# Stepwise replacements in a minibinder against a helix-turn-helix regulator

The target is a helix-turn-helix transcriptional regulator from Acetobacteraceae, possibly just one domain of the protein. Its binding site spans helices and loops that mix nonpolar and charged side chains.

Target sequence: MPAGTRPFHLLAEAIAQLRDGDARLLREHHAAALVMLADATALLSAGAQQPALRGGLAPWQMRRLTHYIDTHLQDALGIPVLAAIARLSPAHFCRAFKVSFGRTPHSYVLHRRLECAQRLMLTTEASLAQIALDCGLFDQAHLSRVFRRATGTTPNAWRRQHRRPATTETPNGTATLSKNQAAMQAA

The binder has 66 residues, arranged as two helices joined by a loop.

Starting sequence: PPSPAERRRAAREELDRYIEQELDLGDRILERARRNGPDDPEIQELSREYDEVFARGMEVRREYFA

Computed backbone of the complex, before any changes:
Amino acid sequence: MPAGTRPFHLLAEAIAQLRDGDARLLREHHAAALVMLADATALLSAGAQQPALRGGLAPWQMRRLTHYIDTHLQDALGIPVLAAIARLSPAHFCRAFKVSFGRTPHSYVLHRRLECAQRLMLTTEASLAQIALDCGLFDQAHLSRVFRRATGTTPNAWRRQHRRPATTETPNGTATLSKNQAAMQAA
Amino acid sequence: PPSPAERRRAAREELDRYIEQELDLGDRILERARRNGPDDPEIQELSREYDEVFARGMEVRREYFA
Repeated sequence: MPAGTRPFHLLAEAIAQLRDGDARLLREHHAAALVMLADATALLSAGAQQPALRGGLAPWQMRRLTHYIDTHLQDALGIPVLAAIARLSPAHFCRAFKVSFGRTPHSYVLHRRLECAQRLMLTTEASLAQIALDCGLFDQAHLSRVFRRATGTTPNAWRRQHRRPATTETPNGTATLSKNQAAMQAA
Repeated sequence: PPSPAERRRAAREELDRYIEQELDLGDRILERARRNGPDDPEIQELSREYDEVFARGMEVRREYFA
């Protein structure tokens, strides 16, 4: 086997493992990870840095932004800061970000904060007040407002529903849906 | 001078206004980007306002509720 194909093989294997062993609920994260791994594989094959897509961000800019955002959720993540991470002016950054991520920077950051909150709700016993702080929201009221707009339910109800034991046996588990749950499934 | 409890209640009201402003400005930015494209000149101004509101909200939270 030529030595030049080993990184290719390892990257392809990592992609396959992500598809098989993905997190039980994070389809957007899974898809984004697959795209990033595929981009890394393409770079290794080409032997050169991949340029920015037309009007969008280069893969290296996207990776820097996603890593910075995910590790600094407790900080102010304003446009000037994020644009500097991508090495673009604020106006150019907003344009390029929407092309590459499909949403505005503010919408994307808020979405990442909500995902952080959901993870902490499932993996810790922290109060909603503490979770809001840890994920860069103002307080529990802010978390509740943003969460309800995004998911159609309150954080407390969502946490209670998703922390049920593995045997999620209820008398009306599949036959009884609330209007909110039915609305979310229909969307 | 206001009591500590009065200051916390005033801070609560201020934080509630920042929450409403954050949501409103976010919606307006998204709508402008959708309707007029990402080059809409109002988006830069709305984004600056959003960032200021968010920073002020985090500052009030840290000062009075941390």

All structures and binding effects described here come from computation rather than experiment. Each mutant is made from the running best, initially the starting design, and compared with it.

## R61Q

Binder R61, in helix 2, rests against target L133 and F138. Its replacement with glutamine is predicted to diminish binding greatly. Q61 keeps both neighbors, although binder F54 loses touch with target H142. The missing positive charge may matter, but the contacts do not explain so large a loss. R61 stays.

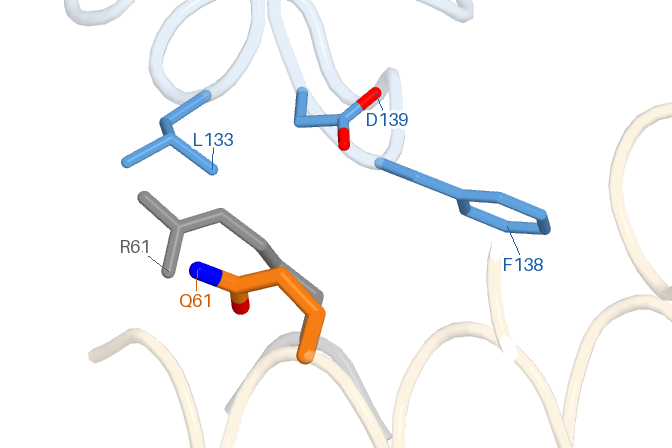
R61Q beside target L133, F138 and D139, with the old side chain gray, the new one orange and target residues blue. Only one of the repeated predictions is pictured each time, with dashes for its possible hydrogen bonds; the discussion ignores those that don't recur across predictions.

## Y18D and F54W

Binder Y18, in helix 1, only grazes target F138, while F54, in helix 2, lies against target R113, F138 and H142. Predicted binding is weaker for the double mutant, which is set aside.

D18 meets F138, and W54 spreads to target Q74, D75 and A76 and hydrogen bonds to the G136 backbone. However, W54 leaves H142, and binder D51 loses its hydrogen bonds to the target. The larger ring may shift helix 2, though neither replacement is tested alone.

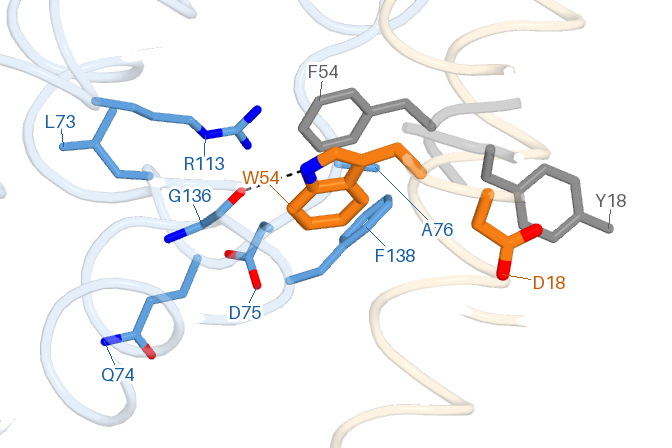
F54W and Y18D with target residues including Q74, D75, R113, G136 and F138.

## Y50F

Binder Y50, in helix 2, leans on target H106. Changing it to phenylalanine brings a large predicted loss, so tyrosine stays. The mutant cannot be placed reliably on the target. Only the hydroxyl is removed, which suggests a polar role that the contacts do not reveal.

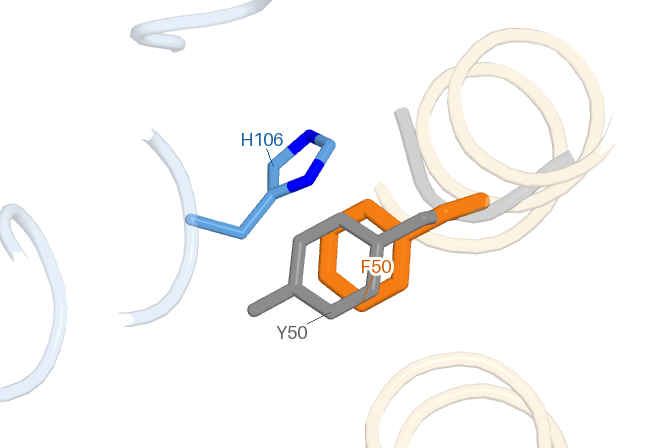
Y50F overlaid on the earlier design's pose, beside target H106.

## E22D

Binder E22, in helix 1, hydrogen bonds to target H142. With aspartate, predicted affinity is essentially unchanged, and E22 is retained. The shorter acid makes the same bond, which probably explains the tolerance, while other contacts come and go elsewhere.

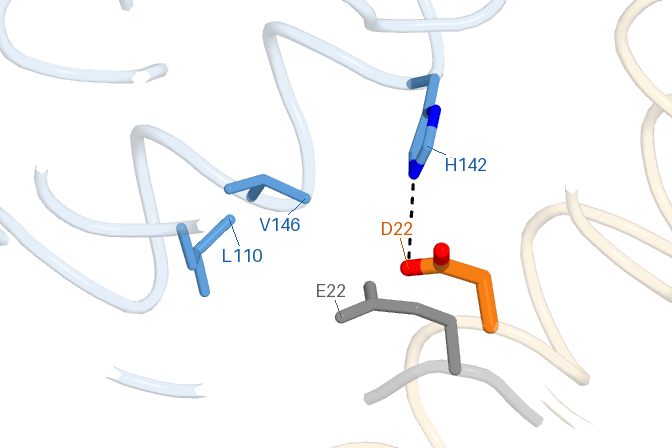
E22D near target L110, H142 and V146.

## D51G

Binder D51, in helix 2, touches target G78 and hydrogen bonds to H106 and the I79 backbone. Glycine here is computed to be strongly unfavorable and is not kept. No dependable binding geometry emerges. Glycine removes the side chain that makes those bonds and may also loosen the helix.

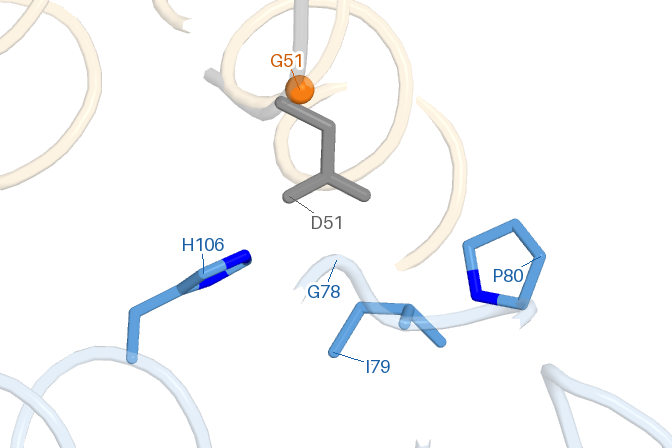
D51G on the earlier design's pose, with target G78, I79, P80 and H106.

## S47A and G57A

In binder helix 2, S47 brushes target I79 and H106, and G57 just reaches target F138. With alanine at both, predicted binding is much weaker, and the pair is dropped. The bound arrangement is uncertain. A lost hydroxyl or crowding from an added methyl could be responsible.

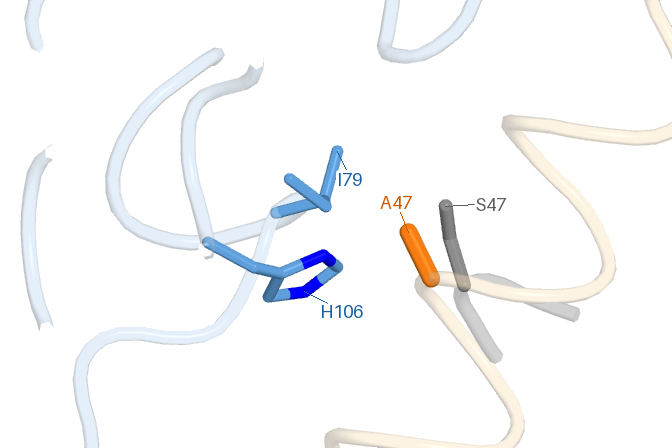
S47A on the earlier design's pose, beside target I79 and H106.

## Q44A and F54N

Binder Q44, in helix 2, touches target A91, while F54 meets target R113, F138 and H142. Together the replacements give a predicted loss and are discarded. A44 has no lasting partner, and N54 keeps only F138. Losing the aromatic surface is a plausible cause, though Q44A may contribute.

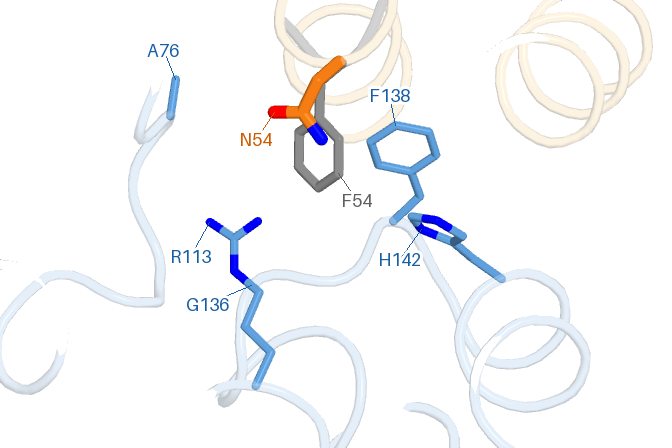
F54N among target A76, R113, G136, F138 and H142.

## R12M and R61E

Binder R12, in helix 1, forms a salt bridge with target D139, and R61 lies against target L133 and F138. Predicted affinity is far lower for this mutant, so both arginines stay. Its placement is unreliable, but removing two positive charges and adding a negative one probably suits the region around acidic D139 poorly.

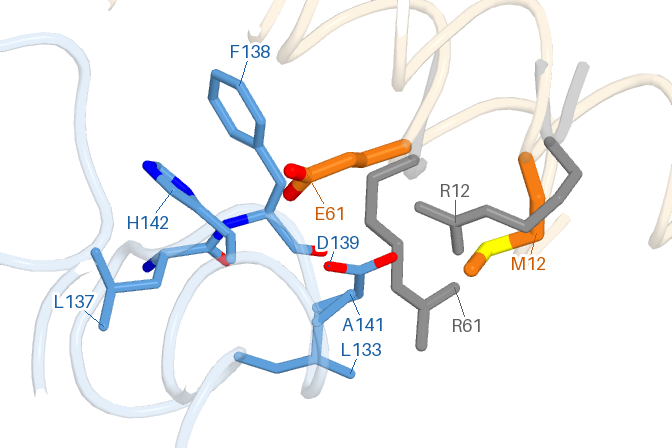
R61E and R12M on the earlier design's pose, near target L133, F138 and D139.

## L23W and D27A

In binder helix 1, L23 lies along target R145 and R149, and D27 forms a salt bridge with R149. The pair is predicted to diminish binding sharply and is left behind. The new contacts are uncertain. Alanine cannot make the bridge, and tryptophan may be too bulky.

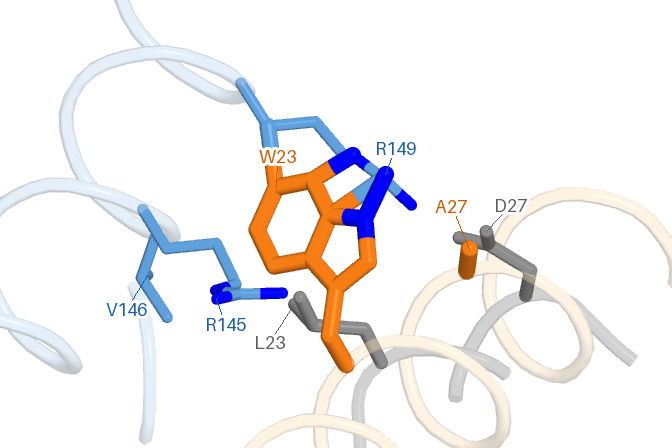
L23W and D27A beside target R145, V146 and R149.

## L15Y

Binder L15, in helix 1, sits against target F138. Tyrosine here is computed to be highly unfavorable, so leucine remains. No trustworthy complex results, perhaps because a large ring with a polar tip fits poorly beside F138.

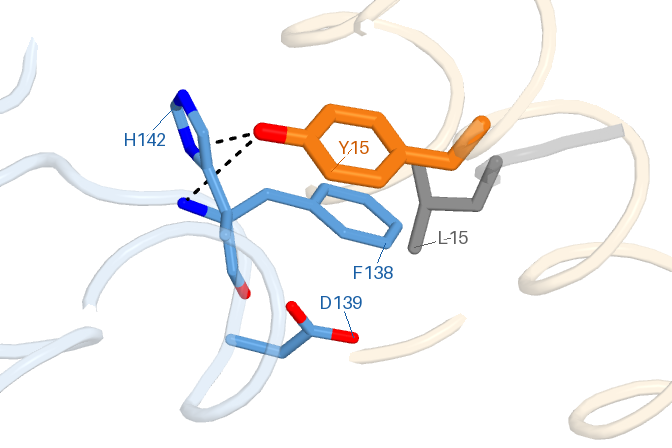
L15Y near target F138, D139 and H142.

## R12K and P38L

Binder R12 pairs with target D139, and P38, in the binder's loop, touches target R95. Predicted binding is weaker, and neither replacement is kept.

K12 preserves the salt bridge, while L38 contacts target K98, G102 and R103 and hydrogen bonds through its backbone to K98. Binder D16 also comes close to target D139. Repulsion between these acids, or a looser loop without proline, may outweigh the new contacts.

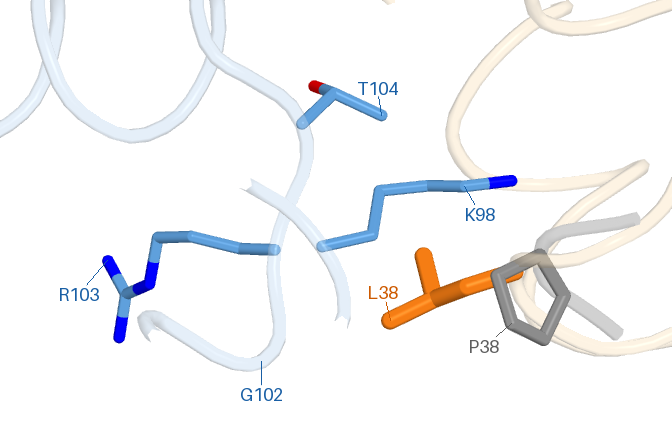
P38L with the old binder overlaid on the new pose, beside target K98, G102, R103 and T104.

## I43F

Binder I43, in helix 2, makes no consistent contact with the target. Phenylalanine here is predicted to boost binding, and this mutant becomes the running best.

F43 reaches target C94 and T104. Elsewhere, binder E22, I29 and P38 gain packing against target H142, H106 and C94, respectively. The ring probably fills space that isoleucine leaves open, helping the surrounding interface settle.

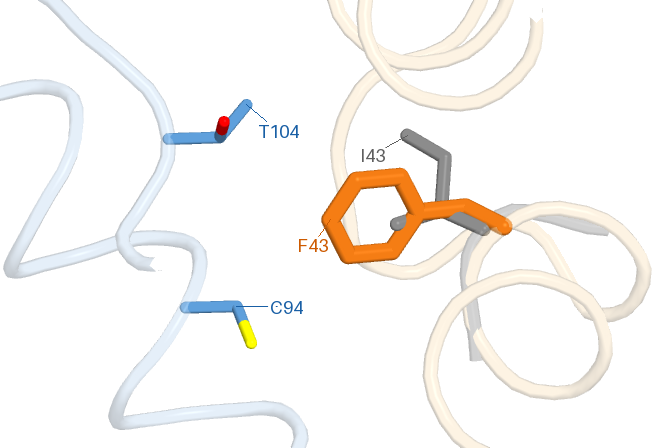
I43F beside target C94 and T104.

## R61I

In the running best, binder R61 touches target L133 and F138 and also hydrogen bonds to the L137 backbone. Isoleucine brings a large predicted loss and is not adopted. The complex is poorly defined. A short, branched, nonpolar side chain may lack the reach and polar tip that suit this position.

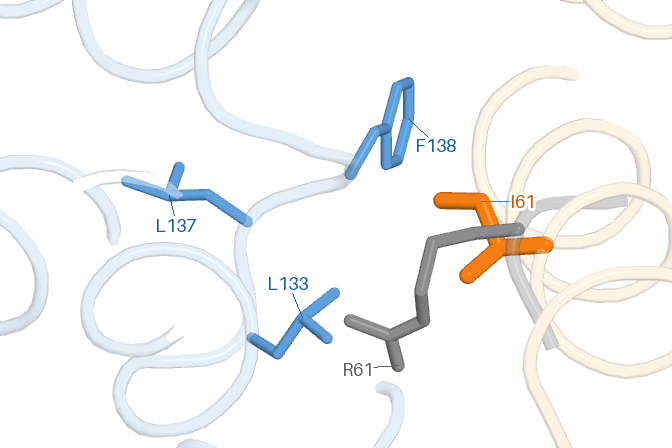
R61I on the earlier design's pose, with target L133, L137 and F138.

## Y50F in the I43F background

Binder Y50 still rests on target H106. With phenylalanine, predicted affinity is again far lower, and Y50 stays. Once more no reliable placement is found. The same result in two backgrounds strengthens the inference that the hydroxyl matters.

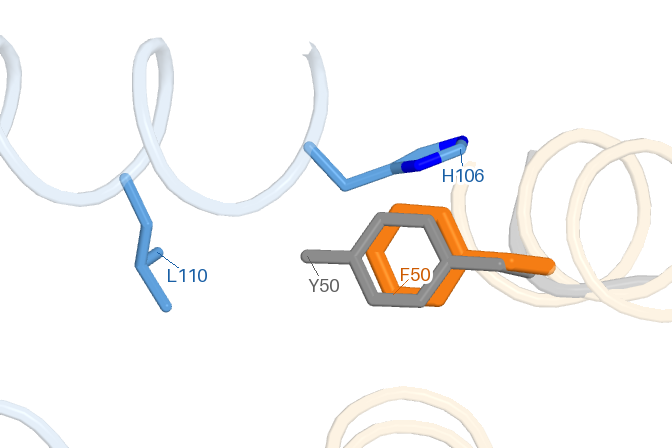
Y50F on the earlier design's pose, near target H106 and L110.

## F54S

Binder F54 remains against target R113, F138 and H142. Serine is predicted to diminish binding greatly and is discarded. S54 only skims F138. This single replacement isolates the position and suggests that the ring supplies important nonpolar packing.

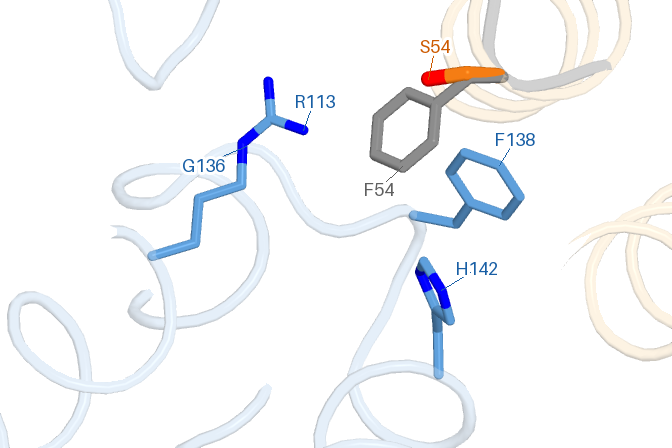
F54S among target R113, G136, F138 and H142.

## L15V and R62T

Binder L15 now touches target F138 and D139, while R62, in helix 2, has no regular target partner. The combination is computed to be strongly unfavorable and is dropped. Its binding mode is unresolved. Valine may fall short of F138, and both new residues branch at the beta carbon, which tends to destabilize helices.

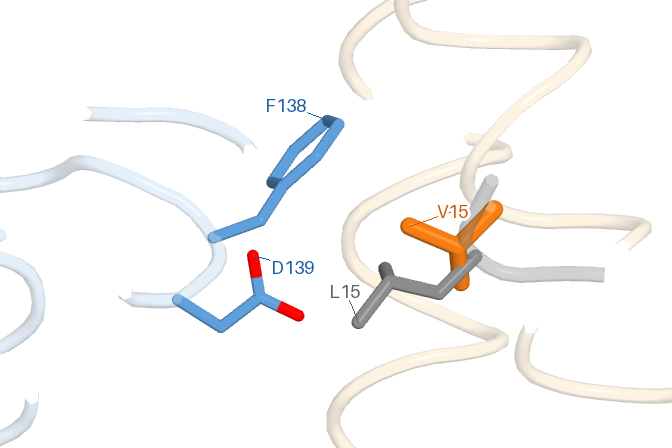
L15V on the earlier design's pose, beside target F138 and D139.

## G26F and R61Q

Binder G26, in helix 1, has no stable target contact, while R61 meets target L133, F138 and the L137 backbone. Predicted binding is stronger, and both replacements join I43F in the running best.

F26 settles against target H106, S107 and L110. Q61 keeps L133 and F138 but loses the backbone bond. Binder F43 now also touches H106 and S47 hydrogen bonds to it, while binder A33 parts from target K98. Since R61Q alone gives a large predicted loss in the starting design, the added ring plausibly drives the gain. That remains an inference, because G26F is not tested alone and the background differs.

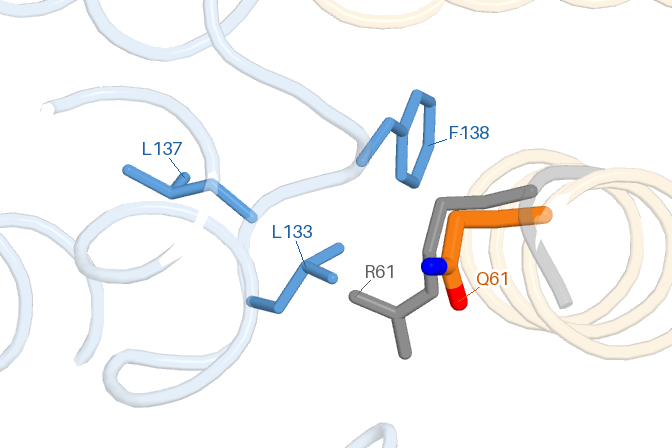
R61Q beside target L133, L137 and F138.

## E22D in the G26F, I43F and R61Q background

Binder E22 both touches target H142 and hydrogen bonds to it. Aspartate leaves predicted binding about the same, so the running best stands. D22 gives up the packing but keeps the bond, which appears to be enough.

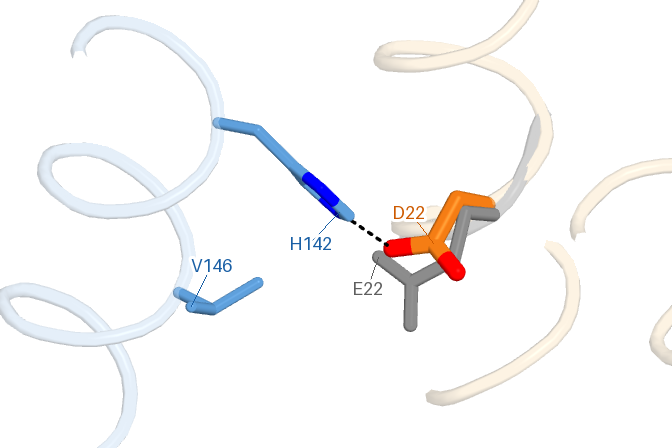
E22D beside target H142 and V146.

## The resulting design

The best design overall carries G26F, I43F and R61Q. Its predicted affinity is higher than the starting design's, and its interface is modelled with confidence.

Final sequence: PPSPAERRRAAREELDRYIEQELDLFDRILERARRNGPDDPEFQELSREYDEVFARGMEVQREYFA

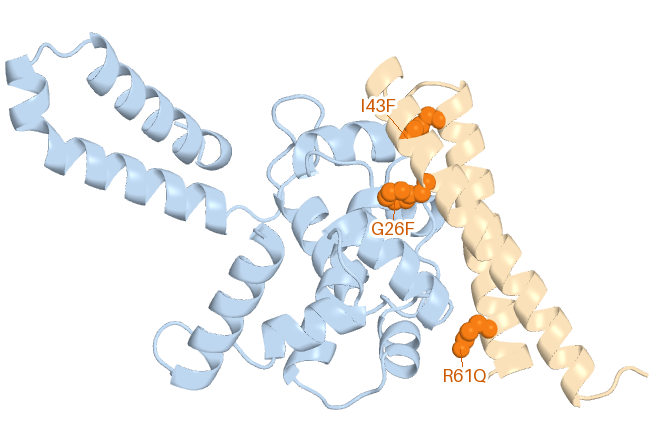
The whole final complex, with the target pale blue, the binder pale orange and side chains that differ from the start as orange spheres.

## What this target wants from a binder

The predictions favor nonpolar packing around target F138, supplied by binder L15, I19, F54 and M58. Leucine at 15 and phenylalanine at 54 fare best among the side chains tried. They also favor aromatic rings at previously unused positions: binder F43 against target C94, T104 and H106 and, less certainly, F26 against target H106, S107 and L110.

Among polar groups, the predictions favor the binder's Y50 hydroxyl, D51 at the target I79 backbone, and either acid at 22 facing target H142. Double mutants give more tentative support to binder S47, P38 and the salt bridges from R12 and D27 to target D139 and R149. Binder position 61 favors arginine, with glutamine accepted only in the design carrying F26 and F43.

The predictions argue against small polar residues at 54, tyrosine at 15, glycine at 51 and isoleucine at 61. Added bulk does best where it reaches unoccupied target surface and leaves these anchors in place.